# Reading a minibinder interface on a phage head morphogenesis protein

The target is a phage head morphogenesis domain-containing protein from Alphaproteobacteria, possibly a single domain of it: MRYDLATLVRRSQNPRRKTIDIRPIAPPGMLAQALFARCYRPVVNAWTAALPRVLAEYERSIAVRDQLSGNSGQFTDSISSLSDLLDAIGKELSDLVLQLLPELREWAARVSDWHTGQWRGAVLSATNVDIEQVLLASGQPQSVAETIAWNVSLIKDVNAQAQQRIANAVFAAARGNVPTRDLARQLREIVGMSRTRSMNIASDQLTKFSSALDQERATDAGLETYTWMWSHKKHGRKEHIARDGDVFRYDKPPQDGPPGSLPFCGCRARARLELK

The starting design is a 93-residue minibinder: SSKLKKRAIREQFEDVKELLKDLPLTVESAEEFEEFFEKFLEEMTEEFDDNIEDNDDFDDDDIKELRKVFDEKLDDLRDFFEDLLKKYKKRNK

Computed backbone of the complex, before any changes:
Amino acid sequence: MRYDLATLVRRSQNPRRKTIDIRPIAPPGMLAQALFARCYRPVVNAWTAALPRVLAEYERSIAVRDQLSGNSGQFTDSISSLSDLLDAIGKELSDLVLQLLPELREWAARVSDWHTGQWRGAVLSATNVDIEQVLLASGQPQSVAETIAWNVSLIKDVNAQAQQRIANAVFAAARGNVPTRDLARQLREIVGMSRTRSMNIASDQLTKFSSALDQERATDAGLETYTWMWSHKKHGRKEHIARDGDVFRYDKPPQDGPPGSLPFCGCRARARLELK
Amino acid sequence: SSKLKKRAIREQFEDVKELLKDLPLTVESAEEFEEFFEKFLEEMTEEFDDNIEDNDDFDDDDIKELRKVFDEKLDDLRDFFEDLLKKYKKRNK
């Protein structure tokens, strides 16, 4: 629900300055771990658990090939069985993603509740106005539904990429008659990379969600501008470093988007309350 | 006023306690739990220091009072965490 924070500030007191800064809400890394552990790791763990089935089917396929040298028809049937197994696992885990929706909704609600409390505190600290009644009258932020939909898509992408990489390794190994133990090592490496990717996605998604909430809260309050805060990461983007301390409008973002919108961007928006 | 800002600090720490109650379900070891907690404390302290540094309305007495409240609540939070960590370790032995 939209409201005019500047009006609330003037009604409660006569501030001496014409601009008041409200800090962005830093999300705790624990919430990124929660997203990973509850919503991403189950898919990665399910692939890990499925590897023995894949390897057993692979072992059977190469054994048939060795016994029936020159019989491409039976080898083709063995490869079809491997493909069918991998597709069945991938579909099973795609259905698992839908079962993770309650966990994802709970996570998004938890982040939103954290942000609501911290935004209230930031506004109180900056303006001496307690916006609890406004926040209680407000519905759930629009960013909640958006982050849920986005993360459903990302979890499905993690599953699909793992399936594709496992399938590629299995079929390349079958063509090269790779020993089963060497394939096992390759598949464990693939799943390990999927785990690392999922951890990075979860961290980035928390940052994006928190930045979206910052902007939604500030614009709902009637704020029009913010100060760009560079994250001081070791390998920051030159354009973002140059923007540090500059003032921007929420309705006219830079070409590459607002702070936090690009992949793994740690930049934040310090909201500016302008008093007439 | 200083009273409202002190209240904001106390409420922030209550929010943190609620967050910490959920974390044992997501960590894989006591070492990981400690790492997340210590990193989180560092982040909170940096945010507090930045807020004090950026606010021209604070005089030295205000800063001293706010720092005192922050430090008291930080100590309370460490005690709360140590209790959670003990429960985690008992459950996972």
């Amino acid at each position: 629900m939209r409201y005019d924070l500047a009006t609330l500030v003037r009604r409660s007191q006569n501030p001496r300055r014409k601009t008041i800064d409200i800090r962005p809400i830093a999300p705790p890394g624990m919430l990124a771990q929660a997203l990973f552990a509850r919503c991403y790791r189950p898919v990665v763990n399910a692939w890990t658990a499925a590897l023995p089935r894949v390897l057993a089917e692979y072992e059977r396929s190469i054994a048939v090939r060795d016994q029936l040298s020159g019989n491409s028809g039976q080898f083709t049937d063995s490869i079809s069985s491997l493909s069918d197994l991998l597709d069945a696992i991938g579909k099973e885990l795609s259905d698992l993603v839908l079962q993770l929706l309650p966990e994802l909704r709970e996570w998004a609600a938890r982040v939103s509740d954290w942000h609501t409390g911290q935004w209230r505190g930031a506004v109180l600290s900056a303006t001496n106005v307690d916006i609890e009644q406004v926040l209680l009258a407000s519905g759930q932020p629009q960013s909640v539904a958006e982050t849920i939909a986005w993360n459903v898509s990302l979890i499905k992408d993690v599953n699909a990429q793992a399936q594709q990489r496992i399938a590629n390794a299995v079929f390349a190994a079958a063509r090269g008659n790779v020993p089963t133990r060497d394939l096992a090592r390759q598949l464990r490496e693939i799943v390990g990379m999927s785990r690392t990717r999922s951890m990075n996605i979860a961290s980035d998604q928390l940052t994006k969600f928190s930045s979206a909430l910052d902007q939604e809260r500030a614009t709902d309050a009637g704020l029009e501008t913010y100060t760009w805060m560079w994250s001081h990461k070791k390998h920051g983007r030159k354009e973002h470093i140059a923007r540090d301390g500059d003032v921007f409008r929420y309705d006219k973002p830079p070409q590459d988007g607002p702070p936090g919108s690009l992949p793994f961007c740690g930049c934040r928006a310090r909201a500016r309350l302008e008093l007439k | 006023s200083s009273k409202l800002k002190k209240r904001a600090i106390r409420e922030q720490f209550e929010d943190v306690k609620e967050l910490l109650k959920d974390l044992p379900l997501t960590v894989e070891s006591a070492e990981e739990f400690e790492e997340f907690f210590e990193k989180f404390l560092e982040e909170m302290t940096e945010e507090f220091d930045d807020n004090i540094e950026d606010n021209d309305d604070f005089d030295d007495d205000d800063i001293k009072e706010l720092r005192k409240v922050f430090d008291e609540k930080l100590d309370d939070l460490r005690d709360f965490f140590e209790d959670l960590l003990k429960k985690y370790k008992k459950r996972n032995k």

The site is mostly helical. The target offers a nonpolar patch at P28, M30, L31 and W114, a stretch running through G117, G121, L124 and S125, and many arginines, including R17, R23, R38, R41, R110 and R120. The binder meets it with two helices and the loops that follow them.

Every structure here is computed, and every verdict on binding comes from assessing those predicted interfaces rather than from measurement. Each design is made from, and compared with, the best so far, which we call the incumbent.

## V16S

Assume V16S is introduced into the starting design. Is binding predicted to drop? No, it is predicted to rise by a large margin.

In the binder's first helix, V16 rests against the target's W114, whereas the smaller, polar serine only grazes it. Meanwhile the binder's E43 gains contact with the target's P28. Giving up a nonpolar contact would usually cost something, so the contacts alone do not explain the gain. Perhaps a smaller residue lets the helices settle better around W114. This design becomes the incumbent.

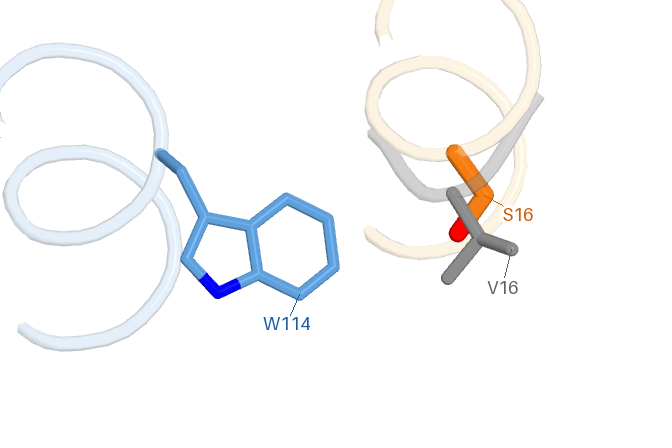
V16S beside the target's W114, with the old side chain in gray, the new one in orange and target residues in blue. In every panel, a dashed line is a polar contact in that particular model; the text counts only contacts that most of the models share.

## F36L

Were the binder to carry F36L, how would it fare? Likely better than the incumbent.

Position 36 lies in the second helix, and both phenylalanine and leucine touch the target's Q33. The new feature is a hydrogen bond from the binder's E32 to that same glutamine. Leucine keeps the position nonpolar with less bulk, which may give its neighbour room to reach Q33. F36L is carried forward.

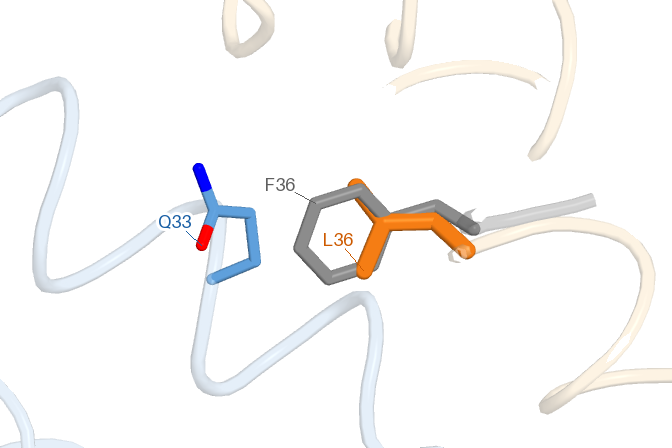
F36L next to the target's Q33.

## A8V+L23A+N51Y

Does A8V+L23A+N51Y render the binder less effective? No, it is predicted to be more effective.

In the first helix, A8 hardly reaches the target's G121, while valine sits against L124. L23A goes the other way, surrendering most of a contact with the target's M30. In the second helix, N51 only brushes the target's R23, but tyrosine lies against R23, G121 and S125, with a backbone hydrogen bond to S125.

Elsewhere, the binder's L4 reaches the target's D130, K5 shifts from S125 to L124, and D22 pairs with R38. The salt bridges from the binder's R7 to D130 and from its D57 to R17 disappear. Fuller coverage around the target's L124 plausibly helps, but this comparison cannot credit any single mutation. All three pass into the incumbent.

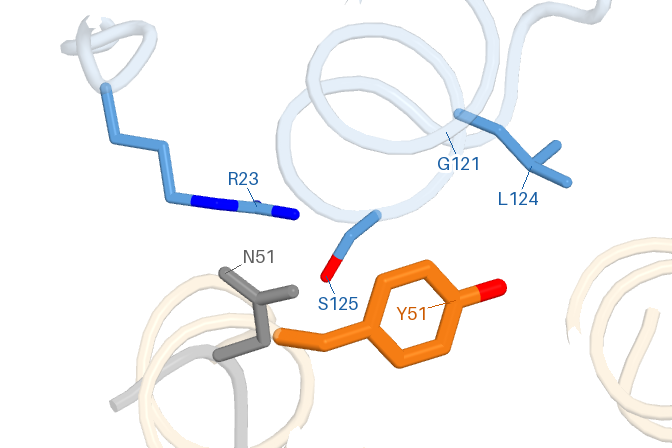
N51Y with the target's R23, G121, L124 and S125, the old binder laid onto the new pose.

## L36Q

Assume we now introduce L36Q. Is binding predicted to drop? Yes, it is.

In the incumbent's current model, L36 touches the target's M30 as well as Q33. Glutamine keeps only Q33, and its polar amide is a poor partner for methionine. Together with the phenylalanine result, this suggests that the position suits a nonpolar side chain of moderate size. Leucine stays.

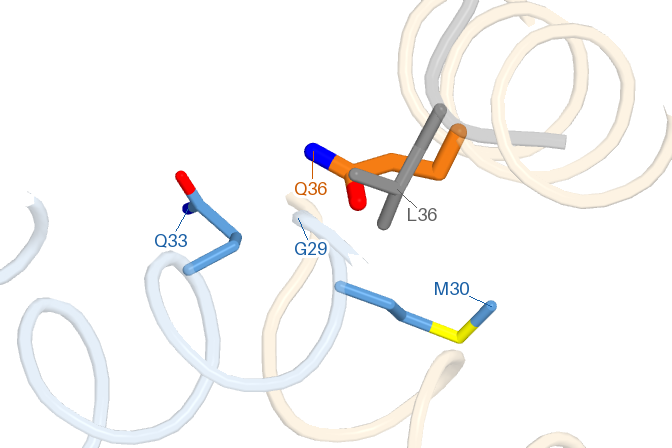
L36Q near the target's G29, M30 and Q33.

## K5H

With K5H, how would the binder fare against the target? Likely better than the incumbent.

Near the start of the first helix, lysine and histidine both touch the target's L124 and hydrogen-bond to N128. Farther away, the binder's D22 settles against the target's R110, and its E11 comes close to the like-charged E132. These shifts offer no clear explanation, though a compact, mostly neutral ring may suit L124 better than a flexible cation does. K5H is kept.

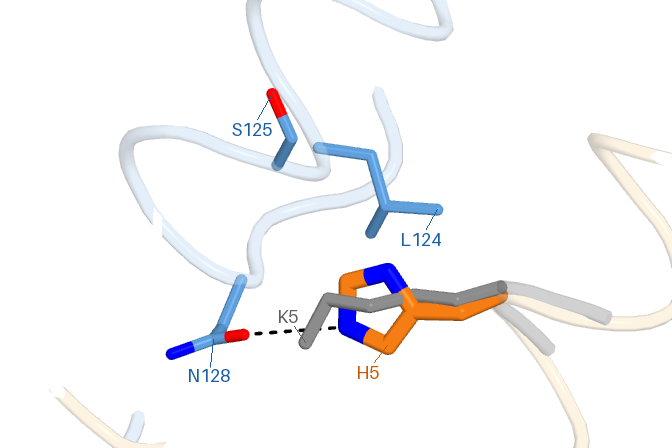
K5H alongside the target's L124, S125 and N128.

## Y51K

Does Y51K make the binder less effective? Yes, the prediction is for weaker binding.

Tyrosine spans the target's R23, G121 and S125. Lysine holds on only to S125, by contact and a backbone hydrogen bond, while the binder's D50 moves against R23. Glycine leaves a flat patch that a ring can cover, so the loss may reflect that missing cover, or a positive charge placed near an arginine. The incumbent stands.

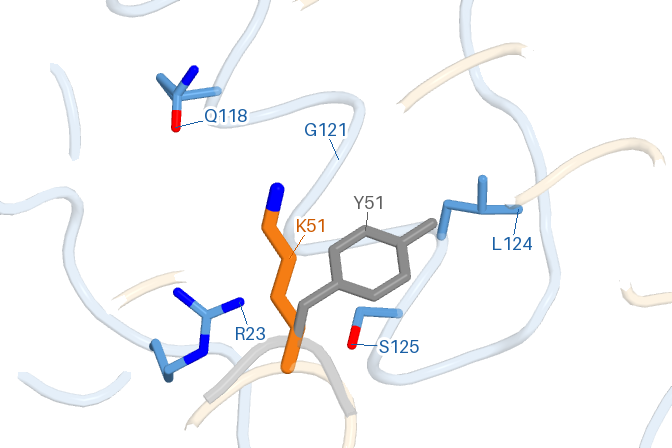
Y51K among the target's R23, Q118, G121, L124 and S125.

## Q12T

Suppose Q12T is introduced. Is binding predicted to drop? Yes, and sharply.

From the first helix, Q12 hydrogen-bonds to the backbone of the target's G117. With threonine, the complex cannot be modelled reliably, so there are no new contacts to interpret. Threonine is shorter, branches close to the backbone and favors helices less, so either reach or helix stability could be responsible. Glutamine is retained.

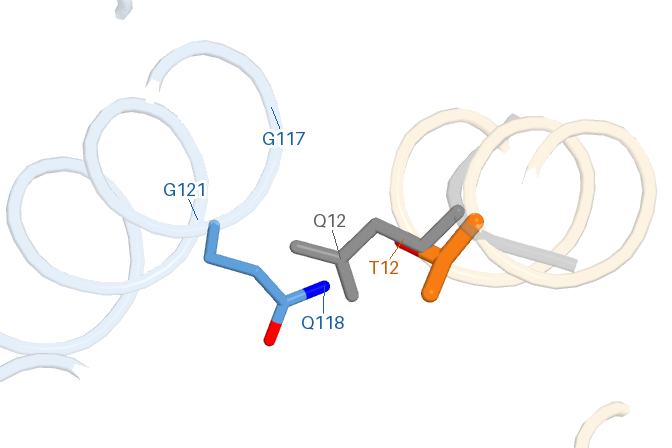
Q12T near the target's G117, Q118 and G121, the variant laid onto the earlier design's pose.

## Y51H

Were the binder to carry Y51H, how would it compare? Likely on par with the incumbent.

Like lysine, histidine loses the target's R23 to the binder's D50 and makes a backbone hydrogen bond to S125. Unlike lysine, it preserves tyrosine's contact with G121. We can infer that a largely uncharged ring over G121 and S125 matters more than touching R23. With no predicted gain, tyrosine stays.

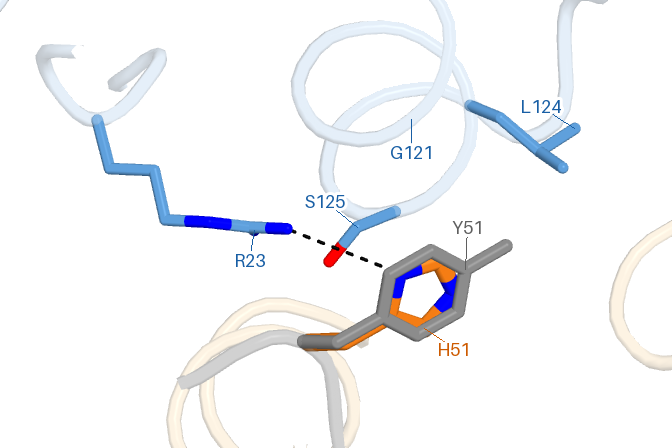
Y51H with the target's R23, G121, L124 and S125.

## D22T

Does D22T leave the binder less effective? No, it is predicted to be about equally effective.

D22, in the first helix, forms salt bridges with the target's R38 and R110. Threonine gives these up but still leans on R110 and hydrogen-bonds to it. Exposed salt bridges compete with water, which may be why a neutral polar contact serves as well. The incumbent is unchanged.

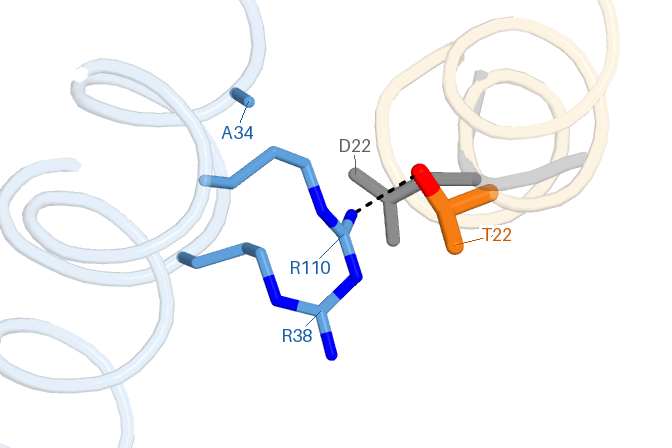
D22T near the target's A34, R38 and R110.

## R7D

Assume R7D is introduced. Is binding predicted to fall? No, it is predicted to stay level.

The first helix holds R7 close to the target's R120, positive against positive. Aspartate removes that pairing but finds no lasting partner. It may simply trade one awkward neighbourhood for another, since the target's acidic D130 and E132 are also nearby. The mutation is not adopted.

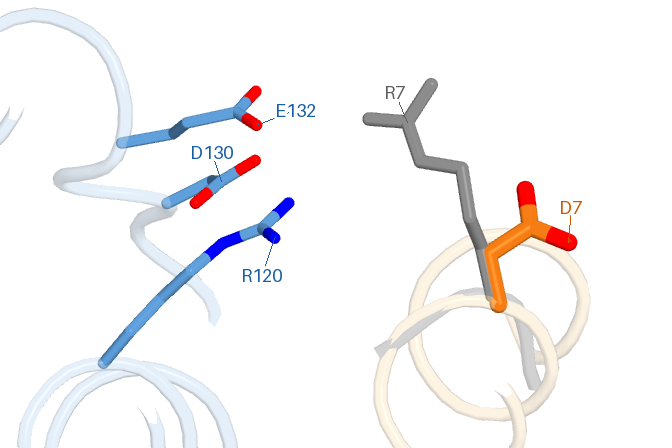
R7D near the target's R120, D130 and E132.

## D56A

How would a binder carrying D56A fare? Likely far worse than the incumbent.

D56 sits in the loop after the second helix, where it forms a salt bridge with the target's R17. Alanine makes no persistent contact, and the distant binder residue L19 also loses touch with the target's R110. The charge pair may anchor one end of the binder, although aspartate could also help shape the loop. D56 remains.

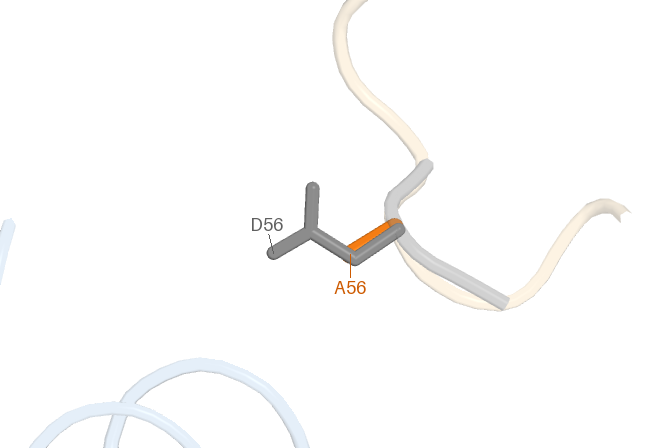
D56A, with the old binder laid onto the new pose and no target residue close enough to draw.

## E11Q

Does E11Q render the binder less effective? No, predicted binding is much the same.

In the first helix, E11 pairs with the target's R120 but also lies near the negative E132. Glutamine engages neither, so the lost attraction and lost repulsion may cancel. The binder's Q12 also loses its hydrogen bond to G117, which suggests that this bond alone does not explain the Q12T result. The incumbent holds.

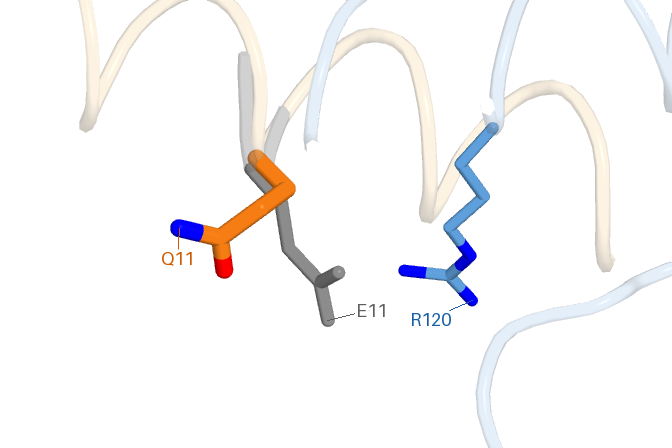
E11Q beside the target's R120.

## L25R

Suppose we introduce L25R. Is binding predicted to drop? No, it is expected to hold steady.

Late in the first helix, L25 makes only glancing contact with the target's R38 and R41. Arginine reaches the target's E103 for a salt bridge, but also brings its positive charge close to R38. The benefit and penalty plausibly offset each other, and leucine is kept.

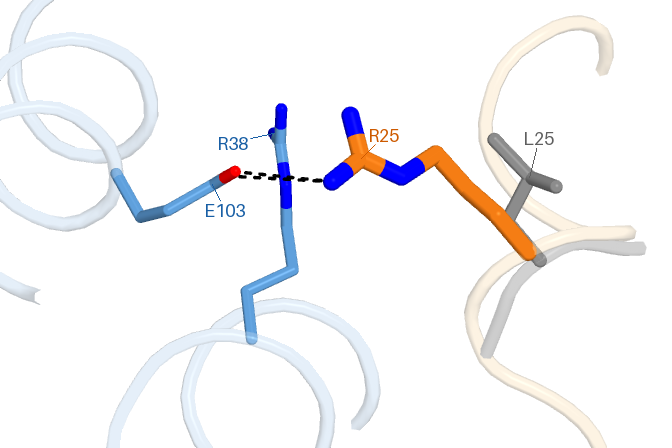
L25R with the target's R38 and E103.

## E47Y

Were the binder to carry E47Y, where would it stand? Likely level with the incumbent.

In the second helix, E47 forms a salt bridge with the target's R23, whereas tyrosine lies against Q118. The binder's Q12 exchanges its G117 hydrogen bond for contacts with W114 and Q118, Y51 leaves R23, and E11 no longer crowds E132. One arrangement appears to substitute for the other, so E47 stays.

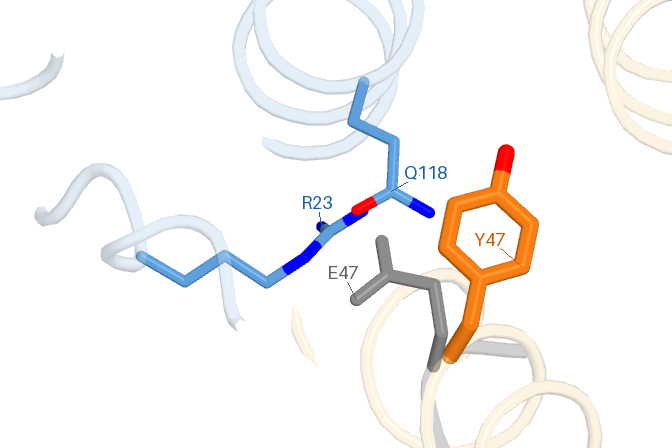
E47Y near the target's R23 and Q118.

## The resulting binder

The best design overall carries K5H+A8V+V16S+L23A+F36L+N51Y. Its interface is modelled with confidence, and it is predicted to bind far better than the start.

Its sequence is: SSKLHKRVIREQFEDSKELLKDAPLTVESAEEFEELFEKFLEEMTEEFDDYIEDNDDFDDDDIKELRKVFDEKLDDLRDFFEDLLKKYKKRNK

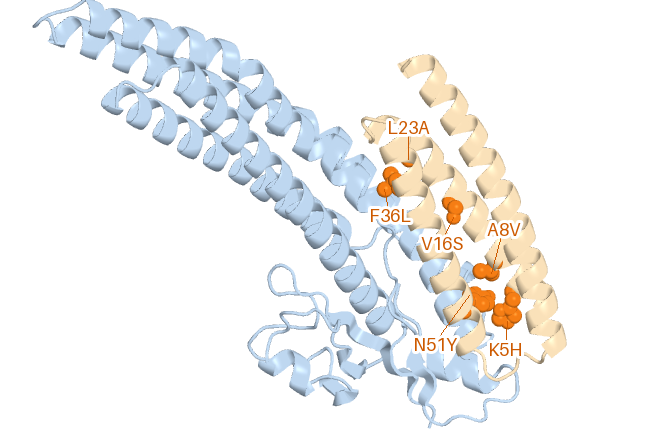
The whole final complex, with the target in pale blue, the binder in pale orange and side chains that differ from the start as orange spheres.

## What does this target want?

The predictions favor nonpolar cover for the target's M30 and W114 patch, supplied by the binder's L19, L20, L36 and F40. More bulk is not always preferred: leucine outdoes both phenylalanine and glutamine at 36, and serine far outdoes valine at 16.

Around the target's L124, the binder presents L4, H5 and V8, with histidine favored over lysine at 5. Valine at 8 and alanine at 23 are never tested separately. Binder position 51 favors a ring, tyrosine or histidine, over the target's G121 and S125.

The models also favor keeping the binder's Q12 and the acidic D56 that meets the target's R17, since threonine at 12 and alanine at 56 bring the largest predicted losses. Other charges matter unevenly. Binder positions 7, 11, 22, 25 and 47 each tolerate the replacement tried, while the salt bridges from its E28 and D54 go untested. On this arginine-rich surface, the predictions give no reason to add salt bridges for their own sake, and they argue against trading a well-fitted ring or leucine for a flexible polar side chain.